The target is a response regulator from Spirulina subsalsa.

Target sequence: MSQVLIIDQSPSFRQKLASLLQSCNCSVVEAEDGLEAQVKFAEHLPDLVITDTIVPSLNGYQFCTWLRNHPHWNQVPVVFCSNRNTEFDRMWGLKKGANAYVVKSAMSQELPPILAILLRSGMQVKQVA

Starting antibody Fv, with its heavy chain (HC) and light chain (LC) each numbered sequentially: VH: EVQLQQSGAELVRPGASVKLSCKASGYTLTSHAIHWVKQTPVHGLEWIGAINPSSGRIVYNQKFKGKATLTADISSTTAYMELRSLTSEDSAVYFCISHSPSGSKDYWGQGTTLTVSS VL: DIVMTQSPSSLAVSAGEKVTLSCKSSQSHLPDNFGNLAVAWYQQKPGLSPTLLIYWNSKRASGVPDRFTGSGSGTDFTLTITSVQAEDLAVYYCKQYGPPHTFGGGTKLEIK

Predicted complex (target, then binder):
Amino acid sequence: MSQVLIIDQSPSFRQKLASLLQSCNCSVVEAEDGLEAQVKFAEHLPDLVITDTIVPSLNGYQFCTWLRNHPHWNQVPVVFCSNRNTEFDRMWGLKKGANAYVVKSAMSQELPPILAILLRSGMQVKQVA
Amino acid sequence: EVQLQQSGAELVRPGASVKLSCKASGYTLTSHAIHWVKQTPVHGLEWIGAINPSSGRIVYNQKFKGKATLTADISSTTAYMELRSLTSEDSAVYFCISHSPSGSKDYWGQGTTLTVSS
Amino acid sequence: DIVMTQSPSSLAVSAGEKVTLSCKSSQSHLPDNFGNLAVAWYQQKPGLSPTLLIYWNSKRASGVPDRFTGSGSGTDFTLTITSVQAEDLAVYYCKQYGPPHTFGGGTKLEIK
Repeated sequence: MSQVLIIDQSPSFRQKLASLLQSCNCSVVEAEDGLEAQVKFAEHLPDLVITDTIVPSLNGYQFCTWLRNHPHWNQVPVVFCSNRNTEFDRMWGLKKGANAYVVKSAMSQELPPILAILLRSGMQVKQVA
Repeated sequence: EVQLQQSGAELVRPGASVKLSCKASGYTLTSHAIHWVKQTPVHGLEWIGAINPSSGRIVYNQKFKGKATLTADISSTTAYMELRSLTSEDSAVYFCISHSPSGSKDYWGQGTTLTVSS
Repeated sequence: DIVMTQSPSSLAVSAGEKVTLSCKSSQSHLPDNFGNLAVAWYQQKPGLSPTLLIYWNSKRASGVPDRFTGSGSGTDFTLTITSVQAEDLAVYYCKQYGPPHTFGGGTKLEIK
């Protein structure tokens, strides 16, 4: 069973996302801001991160950069899950090193296949669902 | 309930290696990271590193890189720490730790006493 | 590495008294200069493994009595015990969350 760190300031959204991930046989660690996310990442060493682009303290882009600059964690899969849906937002997320970008309104359809690909050992896919 | 069961006390000679174990028990302990901590009377508690048994993902305290090697066996739900080139400075109690997902609870093993004596 | 300095190194108090233990960090940010430092507090009774008291500066761990209160930010963190009881005889450690996680040297609390 894979463990996923989810980062989003909305309690109701985290609950919805956690339920979806549990249906995909994932255990979930939650953070409501980027500082909590850094601490929980170091404590739990999750297999994948799903983050909103805008969260308090350390936004999702900065968190992704922090992972990519880390000597041991630079290969951890990162998926952005955001309400922002412009082509620029998607391209910027992927440029920061994220493996996928998913719009929250489409997550039920798009996340499961992305998780199946990214949680396979040694594989990275840089694309939006 | 989650429990971490550590291997028994060790008495070893300088220059040898030792492999300590930490078995997780309790139903459905998933791929939670296992942390290792060293305790001495003089220096207190020191963090050694952690391993995620599922992915094999590891992080070390730089002070212990080269001294400690962390491994895990998912099928037996057991984490291991090998300490090599032992000196009297390695004599300590060693704990393994697992954290609950919320962070509100820790599970600590009972500790393993290592004595390095010539 | 972030140095965590605890004070006092030891103290003895009468049951029912209020105690404040100090933990000071060498910097206000986590390693790699991201985010603010956060601490946990642990209690270790004689002959036992440490147990978590406080996480995230101020949140009480499961089952921890209300008399234990964590507070602080920046570089200054405190653990307060508002009415010390006989069973509180222990060494108390603070820990900062960033890797490498670092512990303070501990404060030994004795009950007169």

All the structures and binding effects described here come from computer predictions, not laboratory measurements.

Q: Is any binding penalty predicted from swapping LC proline 31 to tyrosine?

A: None, and no bonus either. In the first LC loop, Pro31 has no consistent contact with the target, whereas tyrosine reaches target Trp66. HC Pro101 also gains a backbone hydrogen bond to target Lys40. However, LC Phe34 loses its own contact with Trp66, so one aromatic ring may simply be replacing another. The starting design remains the running best.

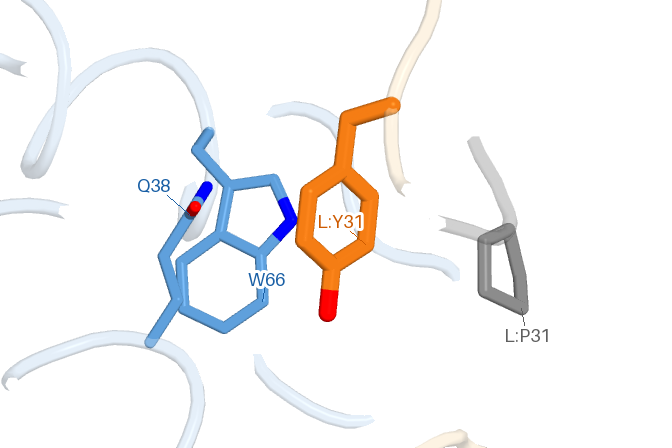
LC proline 31 to tyrosine near target Gln38 and Trp66, with the old binder overlaid on the new pose, the old side chain gray, the new one orange and target residues blue. Dashes in these pictures mark polar contacts in a single prediction; the text goes by what most predictions agree on, which may be fewer bonds.

Q: Does a candidate changing LC phenylalanine 34 to tryptophan outperform the running best?

A: No, predicted binding is on par. Phe34, in the same loop, rests against target Leu58 and Trp66. The larger ring keeps Trp66 and exchanges Leu58 for Gln38, Val39 and Ala42 on a target helix. Touching more residues brings no clear advantage, and the swap is dropped.

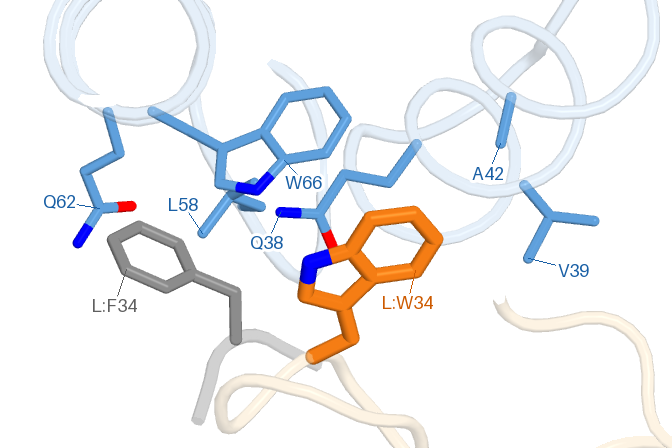
LC phenylalanine 34 to tryptophan, with target Gln38, Val39, Ala42, Leu58, Gln62 and Trp66.

Q: With LC phenylalanine 34 to leucine, does the antibody hold on more tightly?

A: Seemingly not; its modelled grip stays similar. Leucine loses target Leu58 but still meets Trp66. This position appears to tolerate hydrophobic side chains of quite different sizes, aromatic or not. Phenylalanine stays.

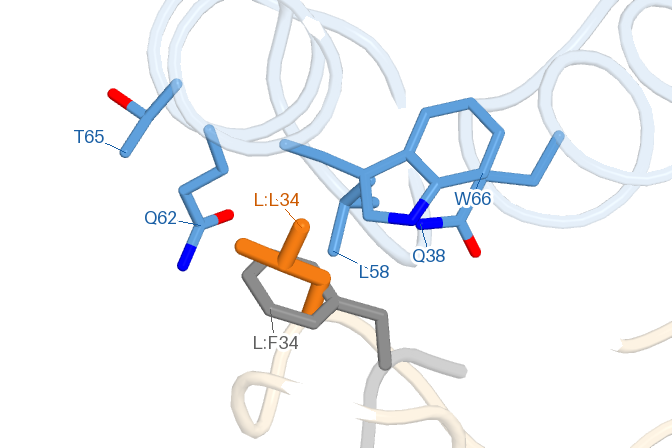
LC phenylalanine 34 to leucine, with target Gln38, Leu58, Gln62, Thr65 and Trp66.

Q: What does HC serine 102 to threonine do to affinity?

A: It leaves predicted affinity about where it was. This residue in the third HC loop only grazes target Lys40, with or without threonine's extra methyl group. The running best is unchanged.

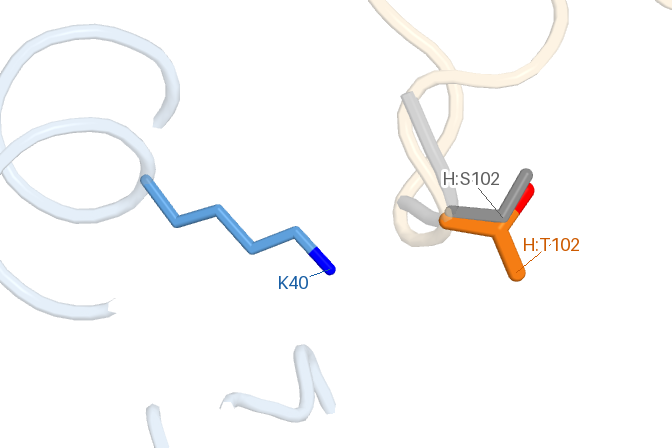
HC serine 102 to threonine, beside target Lys40.

Q: Is it true that HC serine 54 to glycine would leave binding unaffected?

A: No, binding is predicted to rise. Ser54, in the second HC loop, only brushes target Met1 and Asp47, and glycine brushes just Asp47. The larger changes involve its neighbors. HC Asn52 gains a hydrogen bond to the backbone of target His44 and settles against Leu45. HC Ser55 trades its side-chain hydrogen bond with Asp47 for one to the Leu45 backbone.

Glycine permits backbone angles that other residues find difficult, which may help this loop fit the target. This candidate becomes the running best.

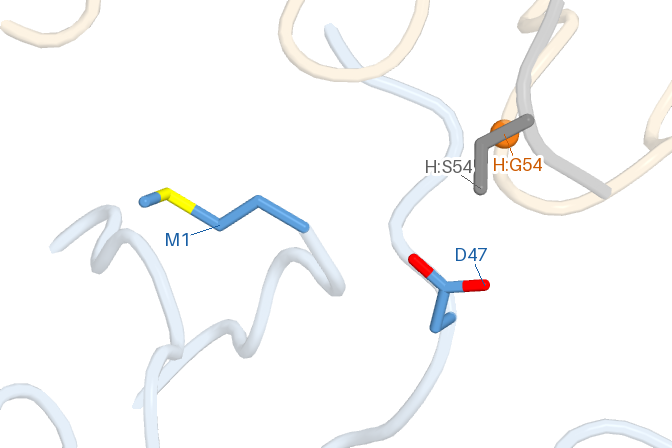
HC serine 54 to glycine, with target Met1 and Asp47.

Q: Any binding penalty from HC alanine 33 to glutamate?

A: Yes, a large predicted penalty. Ala33, in the first HC loop, sits against target His44. With glutamate, the model finds no reliable binding arrangement, so there are no new contacts to interpret. A longer, negatively charged side chain probably fits poorly in a snug spot near target Glu43. Alanine stays.

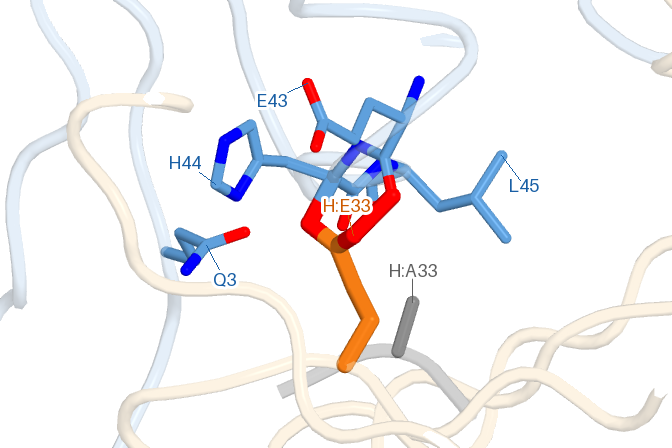
HC alanine 33 to glutamate, with target Gln3, Glu43, His44 and Leu45.

Q: Would the candidate with HC serine 55 to threonine beat the running best?

A: No, it is predicted to bind less well. Ser55 hydrogen-bonds to the backbone of target Leu45 and, through its own backbone, to Asp47. Threonine still touches Asp47 but makes neither bond, and a new contact between LC Leu30 and target Leu35 does not make up the difference. Threonine's branching may disturb the loop's geometry even though a hydroxyl remains. Serine is kept.

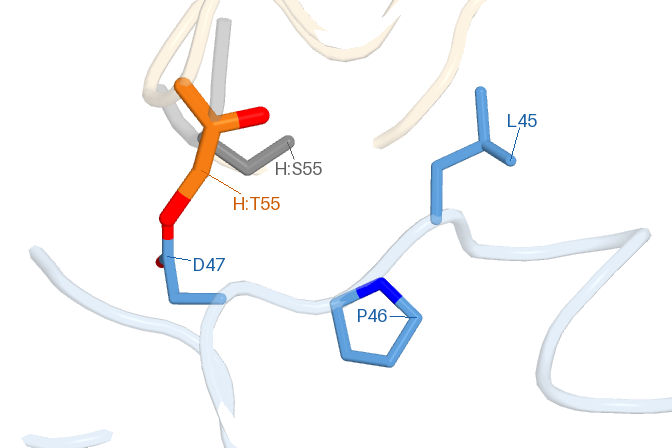
HC serine 55 to threonine, with target Leu45, Pro46 and Asp47.

Q: Does HC histidine 35 to tyrosine give a tighter hold on the target?

A: Seemingly not; the predicted grip loosens sharply. His35 lies against target Glu43 and hydrogen-bonds to its backbone. The tyrosine candidate cannot be placed on the target with confidence. Its longer side chain likely cannot make the same bond in the available space, and the swap is discarded.

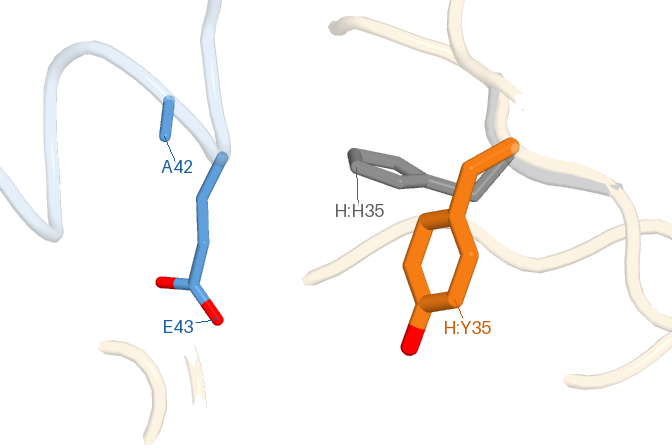
HC histidine 35 to tyrosine, overlaid on the earlier design's pose, with target Ala42 and Glu43.

Q: How does HC histidine 99 to tyrosine affect affinity?

A: It lowers predicted affinity. Both rings press against target Glu43 from the third HC loop, and the candidate even adds a hydrogen bond from the HC Ser100 backbone to target His44. The contacts do not explain the decline. Histidine stays.

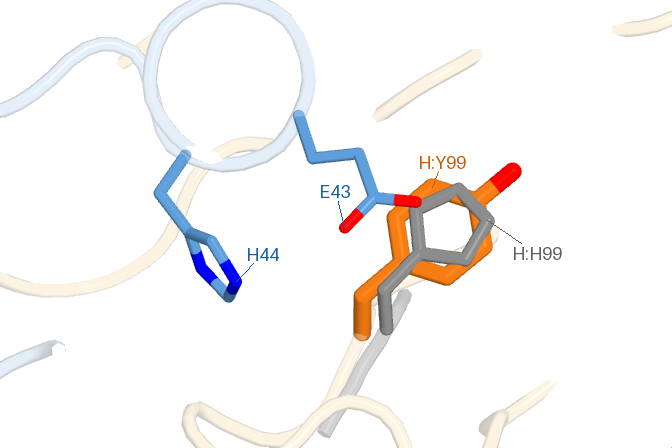
HC histidine 99 to tyrosine, with target Glu43 and His44.

Q: Would binding be unaffected by LC tyrosine 97 to glutamine?

A: No, the model expects it to strengthen. Both residues contact target Val39 from the third LC loop, but with glutamine three other contacts appear: LC Leu30 with target Gln38, LC Pro99 with target Trp66, and LC His101 with target Ala42. A slimmer, more flexible side chain may let the LC settle against the target's helices. This swap joins HC Gly54 in the running best.

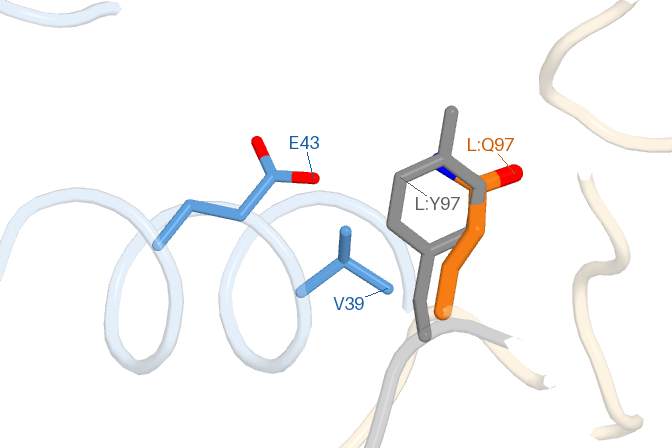
LC tyrosine 97 to glutamine, with target Val39 and Glu43.

Q: Is there a binding cost to LC phenylalanine 34 to tyrosine?

A: None; the prediction is a bonus. In the running best, Phe34 now only skims target Leu58. Tyr34 forms a backbone-to-backbone hydrogen bond with target Ser57. LC Leu30 and Asn33 both pick up target Leu35, while HC Val59 gains a contact with target Trp73 and LC Pro99 loses one.

The new bond does not use tyrosine's hydroxyl, so the benefit may come from repositioning the loop. Tryptophan and leucine were tried in the starting design, so they are not a direct comparison. Tyr34 is carried forward.

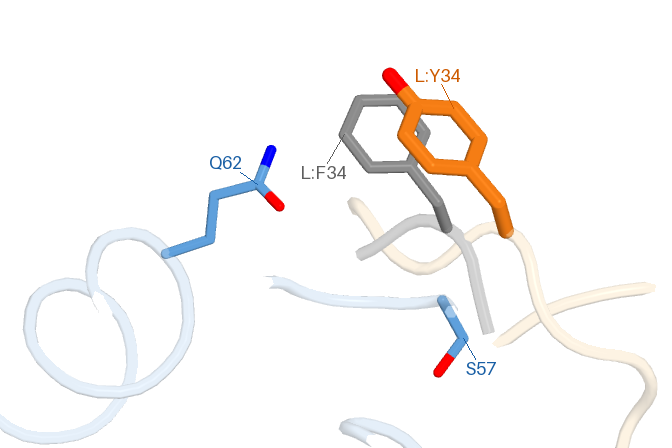
LC phenylalanine 34 to tyrosine, with the old binder overlaid on the new pose, near target Ser57 and Gln62.

Q: Does HC serine 100 to asparagine outperform the running best?

A: No, it underperforms in the prediction. Either residue makes only glancing contact with target His44. Elsewhere, LC Asn33 gains target Gln38, but LC Tyr34 loses its bond to target Ser57 and LC Gln97 loses target Val39. A change in the third HC loop may thus affect how the LC sits. Serine is retained.

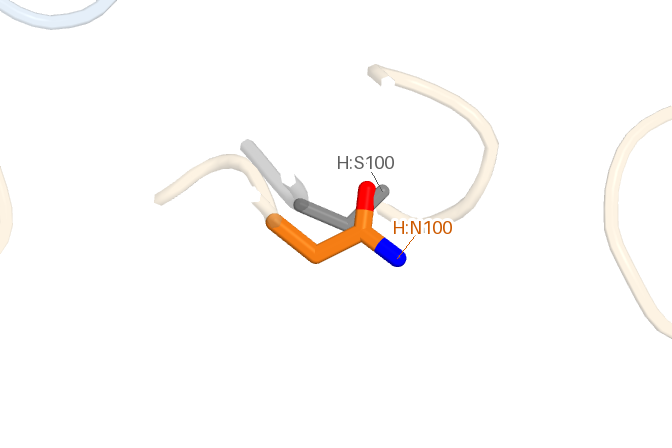
HC serine 100 to asparagine, with no target residue near enough to be drawn.

Q: Does the antibody grip more tightly after swapping HC serine 102 to tyrosine?

A: Seemingly not; its computed grip is far weaker. Serine grazes target Lys40, whereas tyrosine grazes Gln22, and the antibody shifts on the target. HC Pro101 loses its hydrogen bond to Lys40, and HC Val59 loses target Trp73. HC Arg57 exchanges a hydrogen bond to the target Asp47 backbone for a salt bridge with that residue, while LC Pro99 and His101 gain target Trp73 and Glu43, respectively.

Since threonine was tolerated earlier, the ring's bulk is a plausible cause. The running best stands.

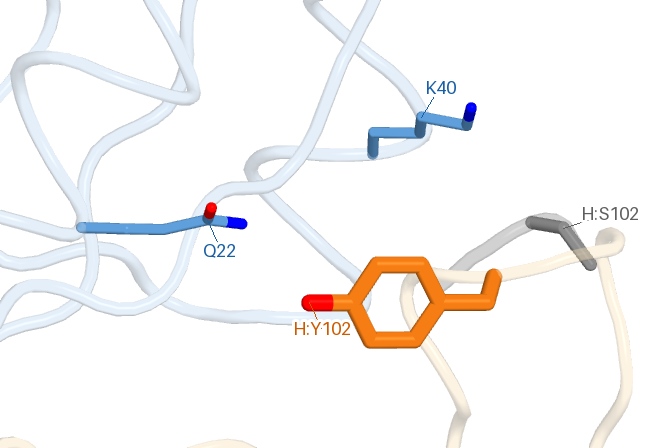
HC serine 102 to tyrosine, with target Gln22 and Lys40.

Q: What does LC glutamine 97 to tyrosine, which restores the original residue, do to affinity?

A: It lowers predicted affinity substantially. Tyrosine keeps target Val39 and adds Glu43, and LC Tyr34 gains target Trp66. But HC Pro101 loses its bond to target Lys40, and LC Leu30 and Asn33 both lose target Leu35. As in the earlier comparison, the ring seems to compromise the fit elsewhere. Glutamine stays.

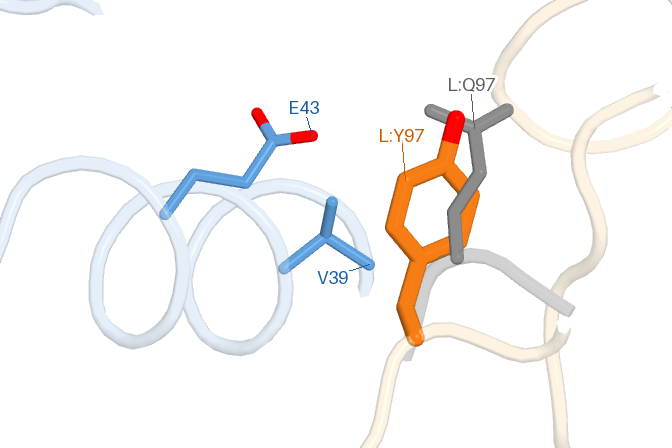
LC glutamine 97 to tyrosine, with target Val39 and Glu43.

The best design overall combines HC serine 54 to glycine, LC tyrosine 97 to glutamine and LC phenylalanine 34 to tyrosine. It has a confidently modelled interface and is predicted to bind far better than the starting design.

Final sequence: VH: EVQLQQSGAELVRPGASVKLSCKASGYTLTSHAIHWVKQTPVHGLEWIGAINPGSGRIVYNQKFKGKATLTADISSTTAYMELRSLTSEDSAVYFCISHSPSGSKDYWGQGTTLTVSS VL: DIVMTQSPSSLAVSAGEKVTLSCKSSQSHLPDNYGNLAVAWYQQKPGLSPTLLIYWNSKRASGVPDRFTGSGSGTDFTLTITSVQAEDLAVYYCKQQGPPHTFGGGTKLEIK

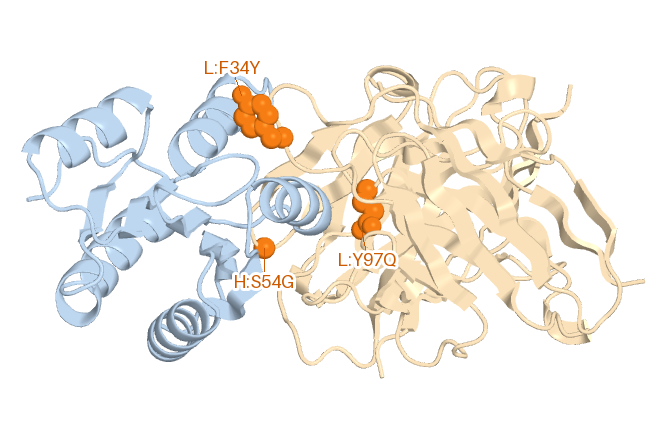
The final complex, with the target pale blue, the binder pale orange and the side chains that differ from the start shown as orange spheres.

The predictions favor a binder that fits closely along the target's Leu35 to His44 helix and hydrogen-bonds to the backbone of the loop that follows. On the HC, that means a small Ala33 against target His44, with His35 and His99 against target Glu43. Flexible Gly54 accompanies the polar Asn52, Ser55 and Arg57, which bond to the target backbone from His44 to Asp47. Small residues suit HC positions 100 and 102, flanking Pro101 and its bond to target Lys40.

On the LC, the predictions favor glutamine at 97 against target Val39 and tyrosine at 34 beside target Ser57. Leu30 and Trp56 cover target Leu35, and Pro99 meets target Trp66, though these three were never varied.

The swaps to avoid are glutamate at HC 33, threonine at HC 55, asparagine at HC 100, and tyrosine at HC 35, 99 or 102 or at LC 97. Extra bulk seldom improves predicted binding here, and each favored swap seems to work largely by helping other parts of the binder meet the target.